The target is the histidine biosynthesis bifunctional protein HisIE, or a portion of it, with the sequence: MDDSEIAYDERGLVPCVIQDWRSGEVLTLAYMNAQSLAATRRTGELHLWSRSRSELWRKGATSGNTQAVRAIRADCDGDSLLALVEPAGPACHTGERTCFYRGEIEPPAPHEALPALERTIAARARTAAAGSYTAQLLADPRLAGEKVREEAEEVTRAAREETDERVAEEAADVLYHLAVLLRGRGLALADAAEVLSGRRRGEGVVSEPRTDEDSLGHHD

The starting binder is a nanobody with the sequence: EVQLVESGGGLVQPGRSLTLSCAASGFSVSTNAVGWYRQAPGKQRELVAAIVGTNIQYADSVKGRFTISRDNAKNSIYLQMNSLRPEDTALYYCAKLGPPFDDDFFLVDARYWGQGTQVTVSS

Folding the sequences together gives this model.
């Protein structure tokens, strides 16, 4: 993006939507000026302009909840920006995941379901709460794998014999159990999405190759 | 394929006990969420009790009086109903449920139902 395309307002500001690079969740809206944009480009970390304090600030400088910038886009008129970021923690100064937690939050939008589900799974992995179904699956990877296969067979059967709604229900059960299985390996559905994104660009997700030297007593 | 067959209903006096049974086939009760629902005349069907793994939940109206259990060897589900009241009068259904994503069975849809067994509590 050429910075000359940015149409700053009469106060030298441009609004910037801040969005999670991996999940697509909108995290907050803030303002940038030429100085904060330049600092962002130099450092790769999101810098903003505080309207209330009239000063440059690096997002997360105090909290440690920094936001690494993966891309900056301008709208068609250049009078607003979109920053795609990898947040280190909660994006809102109140400690919330996003700043958009008031108003008409119910029903949640469908695109919010998978990121929220993965956060729930991660929380269950940390607490190992007694009686939690997710915690039980996380403790038994073989069972989690069996449930993925079972729910996948149900999707296939529903697709032949049942309603669209039933197919969607079984597909949701597959996604849930797959997300739990992936968590057992420290992975998320977003890791699969990165593989798909790489295929469209002609690039795969880079992983370290397994080596035969690793193996001789390790896997028993 | 999936079948659920309830039994054990009947006419009983208030304060008495009754055990409902459900024979399941086509899936394992040991690895799936299962439960009991009831529907009183003119009312919506409501979850009474549910179990998956070690997670058990009861409706507030039956807690302390009803106990859900299962027998993995017989692939069966039970509901022990003690201290029965006239408001427990309903058609009781055994059900296979979806996974309780948030560990709350009251938010989970039943996927398969039995035909139901009638429980009538009257003096």

The site is largely helical. It includes the target's Leu117, Tyr133, Leu143 and Tyr176, a loop at Gly131 and Ser132, and many charged residues, among them Arg124, Arg166, Glu169, Glu170 and Asp173. Numbering runs sequentially along each chain and follows no antibody scheme. All structures and binding effects are computed rather than measured, and may be mistaken. Each mutant is compared with its parent, the best design so far.

Asp103→Trp + Arg111→Tyr alters the binder's CDR3. Asp103 forms a salt bridge with target Arg124 and hydrogen bonds with Ser132 and the Tyr133 backbone, while Arg111 pairs with target Glu170 and Asp173. The changes are predicted to make a far looser binder than the parent. No reliable pose emerges, plausibly because both charged anchors are gone, although their contributions cannot be separated.

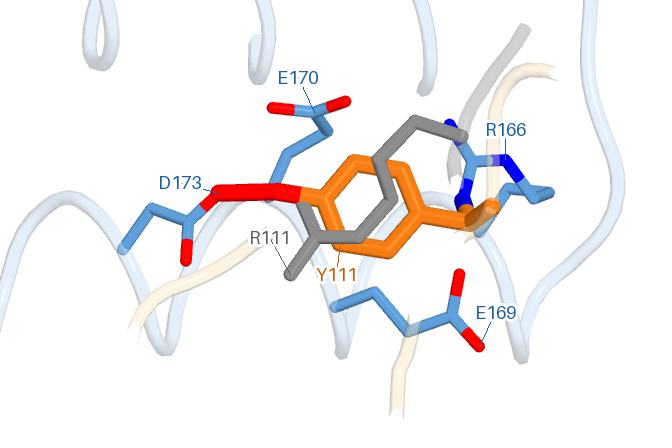
Arg111→Tyr is shown with the old side chain in gray, the new one in orange, and target Arg166, Glu169, Glu170 and Asp173 in blue. These views use one predicted model apiece and draw its polar contacts as dashes; the text counts only contacts that most of the models share.

Consider Phe101→Pro, which replaces a CDR3 ring resting against target Tyr176. It worsens predicted binding, and the binder's placement becomes uncertain. Proline offers less surface and restricts the backbone, either of which could disturb the packing.

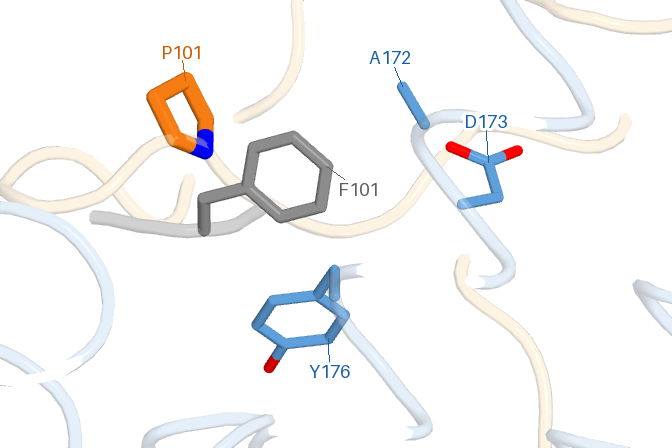
Phe101→Pro is shown beside target Ala172, Asp173 and Tyr176.

Val52→Met + Arg111→Gly lengthens a CDR2 residue touching target Tyr133 and removes the side chain paired with target Glu170 and Asp173. This form is expected to perform worse than the parent. Its contacts cannot be assigned, but lost salt bridges or crowding by methionine could be responsible.

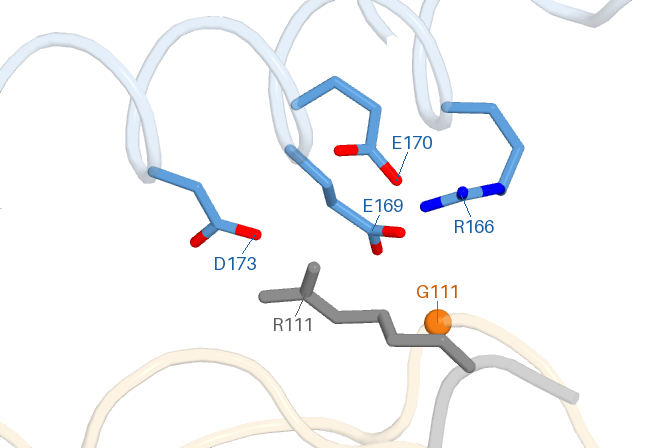
Arg111→Gly is shown with target Arg166, Glu169, Glu170 and Asp173.

Pro99→Glu + Pro100→Asn replaces two CDR3 prolines that lie against target Tyr133, with Pro99 also meeting target Asp173, Tyr176 and His177. The computed result is a much looser binder, without a dependable pose. The prolines may hold the loop in shape, and glutamate would bring negative charge toward target Asp173.

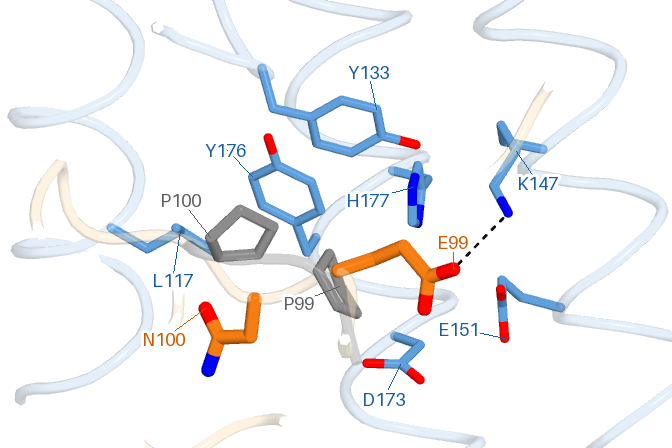
Pro99→Glu + Pro100→Asn is shown among target residues including Tyr133, Asp173, Tyr176 and His177.

Take Thr54→Tyr, at a CDR2 position that only grazes target Gly131 and Gln136. It leaves predicted binding about the same, and the parent is retained. Tyrosine makes the same marginal contacts, so the ring apparently finds little to engage.

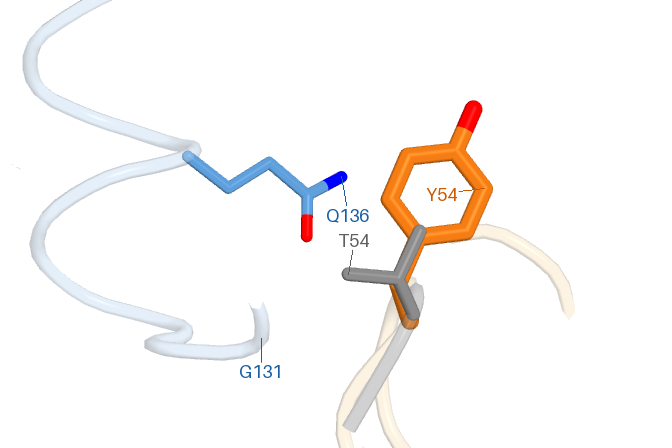
Thr54→Tyr is shown near target Gly131 and Gln136.

Phe101→Tyr adds a hydroxyl to the ring lying on target Tyr176. This form is predicted to perform better and becomes the parent. Tyr101 keeps that contact and also reaches target Leu117, suggesting that it fills this hydrophobic patch more completely.

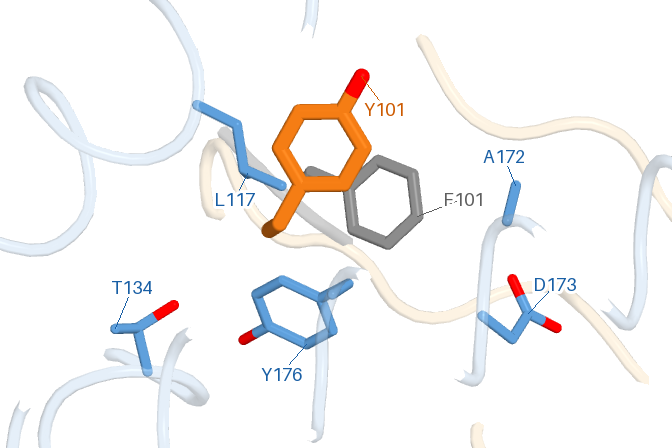
Phe101→Tyr is shown with target Leu117, Thr134, Ala172, Asp173 and Tyr176.

Asn55→Glu changes a CDR2 residue that touches target Gly131 and hydrogen bonds to its backbone. The change is expected to make a looser binder. Glu55 bonds to the backbone of target Gly131 and Tyr133 and leans on Ser132, and binder Thr54 gains a backbone hydrogen bond to target Gln136. Binder Asp103, however, loses its contacts with target Ser132 and Tyr133. The two carboxylates appear to compete for one site, and the new contacts seem not to repay the loss.

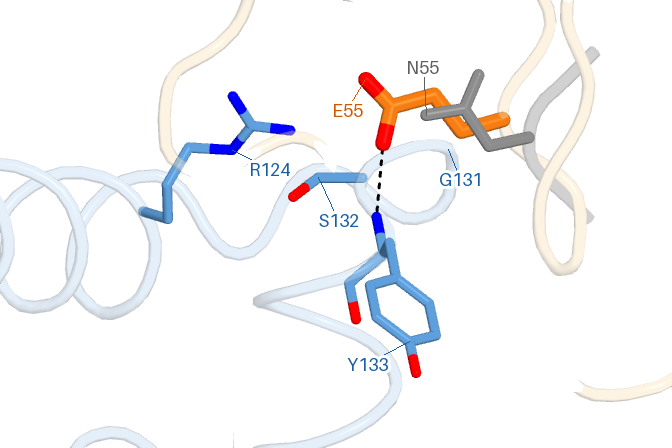
Asn55→Glu is shown beside target Arg124, Gly131, Ser132 and Tyr133.

Consider Asp102→Thr + Asp103→Gly, in CDR3. Asp102 only brushes target Thr120 and Arg124, whereas Asp103 engages target Arg124, Ser132 and Tyr133. The pair worsens modelled binding. Thr102 makes a backbone hydrogen bond to target Arg124, but Gly103 scarcely reaches that residue. The missing Asp103 network is the likelier cause, though neither change is tested alone.

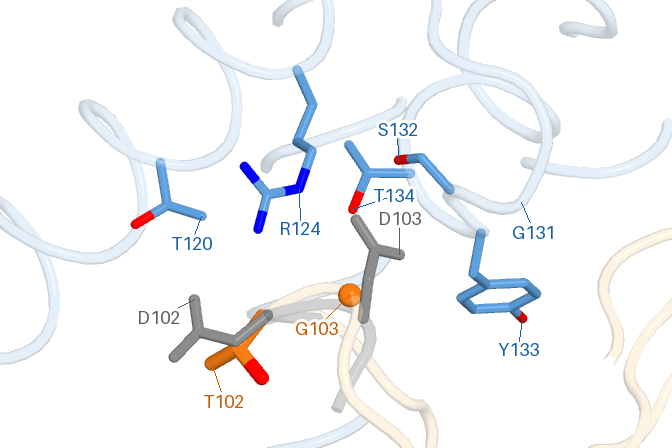
Asp102→Thr + Asp103→Gly is shown with target residues including Thr120, Arg124, Ser132 and Tyr133.

Val52→Lys + Arg111→Phe replaces the valine on target Tyr133 and an arginine that, in this parent, lies against target Arg166 and pairs with Glu169 and Asp173. The mutant is predicted to perform far worse and cannot be placed with confidence. It puts a charge at a nonpolar contact and a nonpolar ring among charges, and either mismatch could be costly.

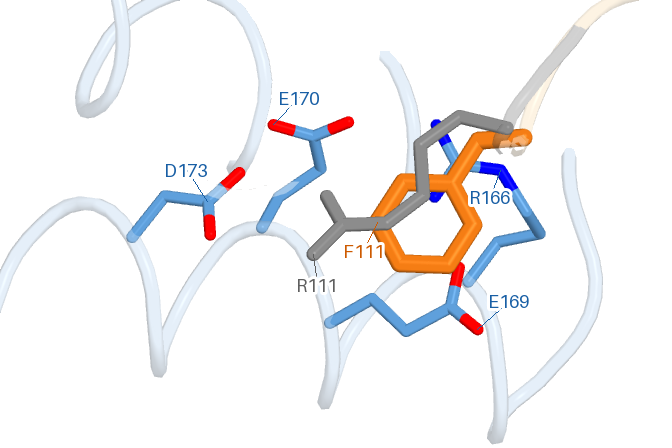
Arg111→Phe is laid onto the parent's pose beside target Arg166, Glu169, Glu170 and Asp173.

Arg111→Trp + Tyr112→Asn removes the same salt bridges, along with a CDR3 tyrosine that hydrogen bonds to target Glu162 and Arg166. The prediction is a much looser binder, with no settled pose. Tryptophan cannot balance the target's acidic groups, and asparagine may be too short to reach the tyrosine's partners.

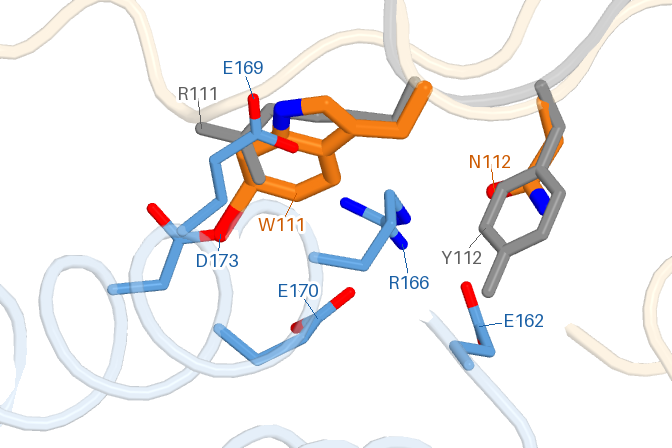
Arg111→Trp + Tyr112→Asn is shown with target Glu162, Arg166, Glu169, Glu170 and Asp173.

Take Pro99→Asp + Phe106→Trp, again in CDR3. Pro99 sits among target Tyr133, Asp173, Tyr176 and His177, while Phe106 has no consistent target contact. The pair greatly worsens predicted binding and leaves the complex poorly defined. Repulsion between the new aspartate and target Asp173 is plausible, but tryptophan could also reshape the loop.

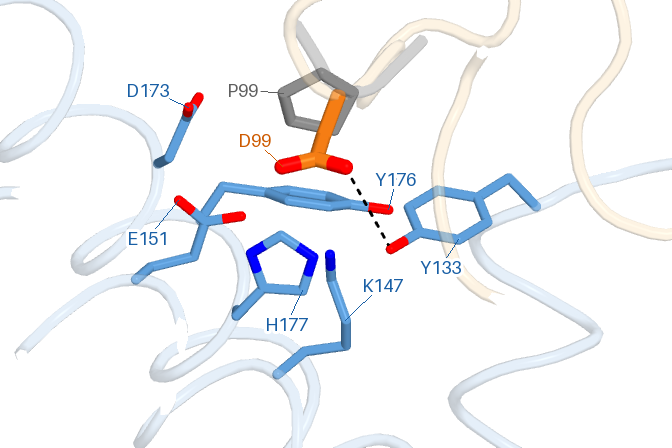
Pro99→Asp is shown among target residues including Tyr133, Asp173, Tyr176 and His177.

Gly53→Lys + Arg111→Lys changes a CDR2 glycine that hardly meets target Gln136, and the arginine paired with target Glu169 and Asp173 close to the like charge of Arg166. This form is expected to perform better, and both changes are carried forward. Lys53 lies against target Tyr133, Gln136 and Leu143. Lys111 forms salt bridges with target Glu151, Glu170 and Asp173, and still touches Arg166 without the close approach of positive charges. Added packing, better charge placement or both may explain the gain.

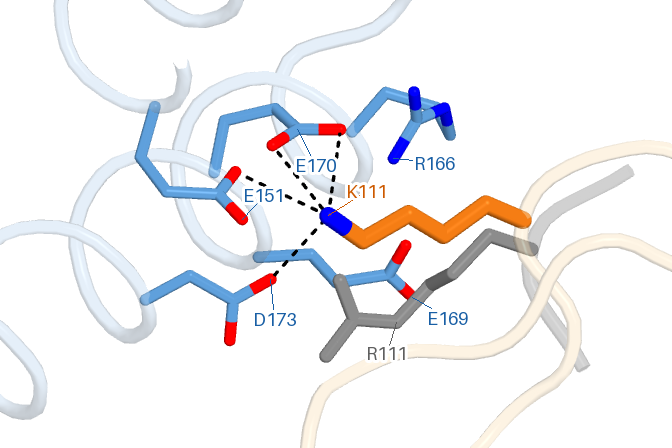
Arg111→Lys is shown with target Glu151, Arg166, Glu169, Glu170 and Asp173.

Asn55→Leu + Tyr101→Ile introduces two aliphatic side chains. Asn55 bonds to the target's Gly131 backbone, while Tyr101 contacts target Leu117 and Tyr176 and, in this parent, makes a hydrogen bond to Asp173 and a backbone one to Thr134. The changes are predicted to make a tighter binder, which becomes the parent. Leu55 and Ile101 keep the packing but lose those hydrogen bonds, and binder Asp102 loses a salt bridge it had acquired with target Arg124. The contacts alone do not explain the gain, although nonpolar groups may be cheaper to bury here.

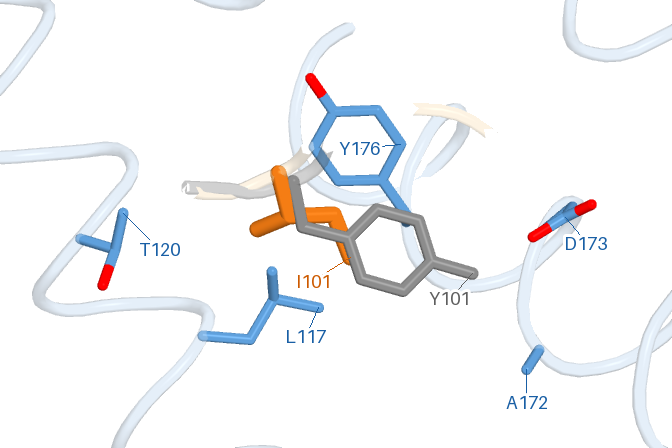
Tyr101→Ile is shown with target Leu117, Thr120, Ala172, Asp173 and Tyr176.

Consider Pro100→Tyr, which replaces a proline resting on target Tyr133. It sharply worsens computed binding, and no trustworthy pose remains. This single change suggests that the position depends on proline's compact shape or its constrained backbone.

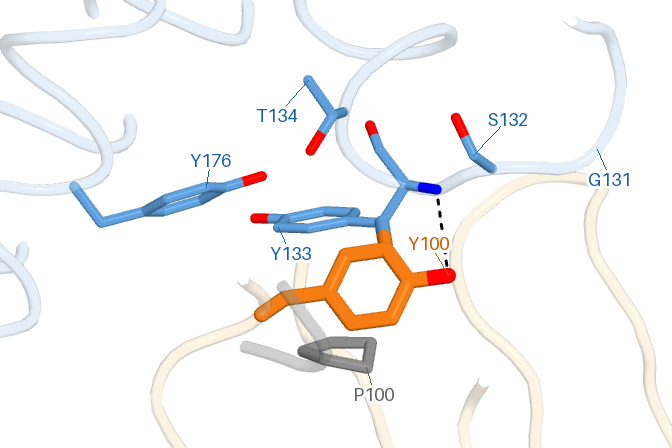
Pro100→Tyr is shown beside target Gly131, Ser132, Tyr133, Thr134 and Tyr176.

Asp102→Gln neutralizes a residue in only glancing contact with target Thr120 and Arg124. This form is predicted to perform on a par with the parent and is not kept. Gln102 merely skims target Arg124, so the charge here seems to contribute little.

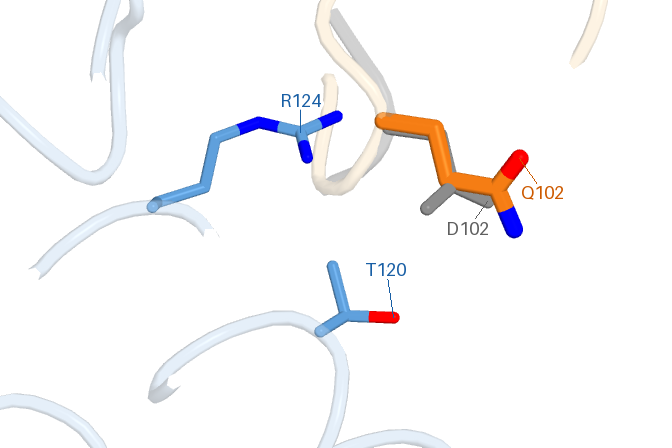
Asp102→Gln is shown near target Thr120 and Arg124.

Thr31→Arg + Asp103→Lys changes a CDR1 residue that touches target Leu143 and makes a backbone hydrogen bond to Lys147, and reverses the charge engaging target Arg124, Ser132 and Tyr133. The expected result is a far looser binder. Arg31 keeps those threonine contacts and adds a salt bridge to target Glu150, and binder Tyr112 gains packing against target Glu162 and Arg166. Lys103, however, retains only its packing with target Ser132. Losing the aspartate's bonds and placing a cation near target Arg124 probably outweighs the gains.

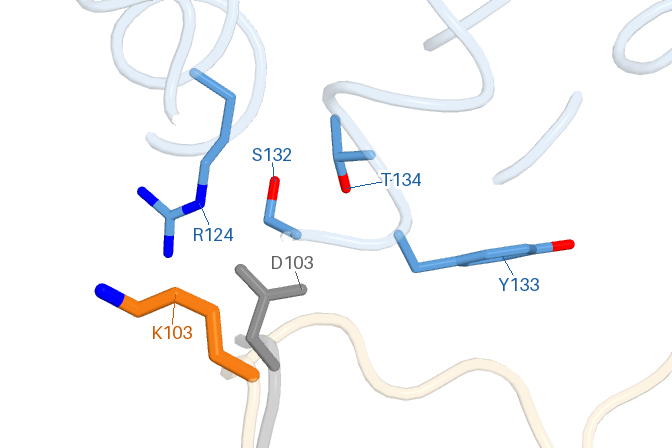
Asp103→Lys is shown with target Arg124, Ser132, Tyr133 and Thr134.

The best design of the series carries Gly53→Lys + Asn55→Leu + Phe101→Ile + Arg111→Lys. It has a confidently modelled interface and is predicted to bind far better than the starting nanobody. Its sequence is: EVQLVESGGGLVQPGRSLTLSCAASGFSVSTNAVGWYRQAPGKQRELVAAIVKTLIQYADSVKGRFTISRDNAKNSIYLQMNSLRPEDTALYYCAKLGPPIDDDFFLVDAKYWGQGTQVTVSS

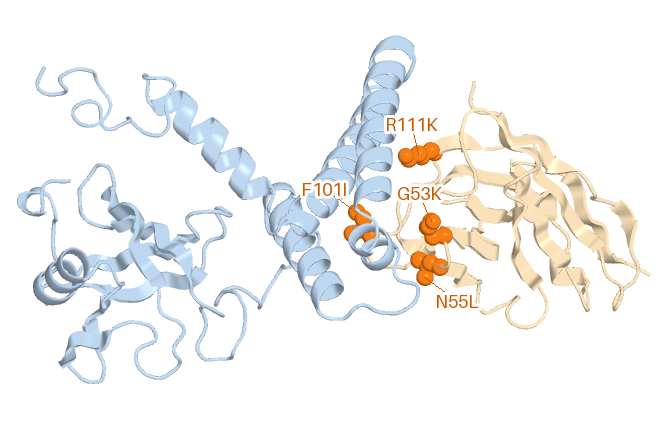
The whole final complex is shown with the target in pale blue, the binder in pale orange, and side chains that differ from the start as orange spheres.

The predictions favor an interface carried by CDR3. Binder Pro99 and Pro100 fit against target Tyr133, and position 101 suits a substantial hydrophobic side chain reaching both target Leu117 and Tyr176. Complementary charges flank this core, with aspartate at 103 for target Arg124, Ser132 and the Tyr133 backbone, and a cation at 111 for the target's acidic patch around Asp173. The best design has lysine at 111, although that position is never changed alone. Binder Tyr112 adds hydrogen bonds, and Val52, Lys53 and Leu55 supply packing from CDR2, with the evidence again coming from paired changes. Binder positions 54 and 102 tolerate the single changes tried.

The predictions disfavor replacing either proline, introducing one at 101, removing or reversing the charge at 103, leaving 111 uncharged, or placing an acid at 55 where it may compete with Asp103. Against this target, they favor preserving the core and extending its packing over adding polar contacts at its expense.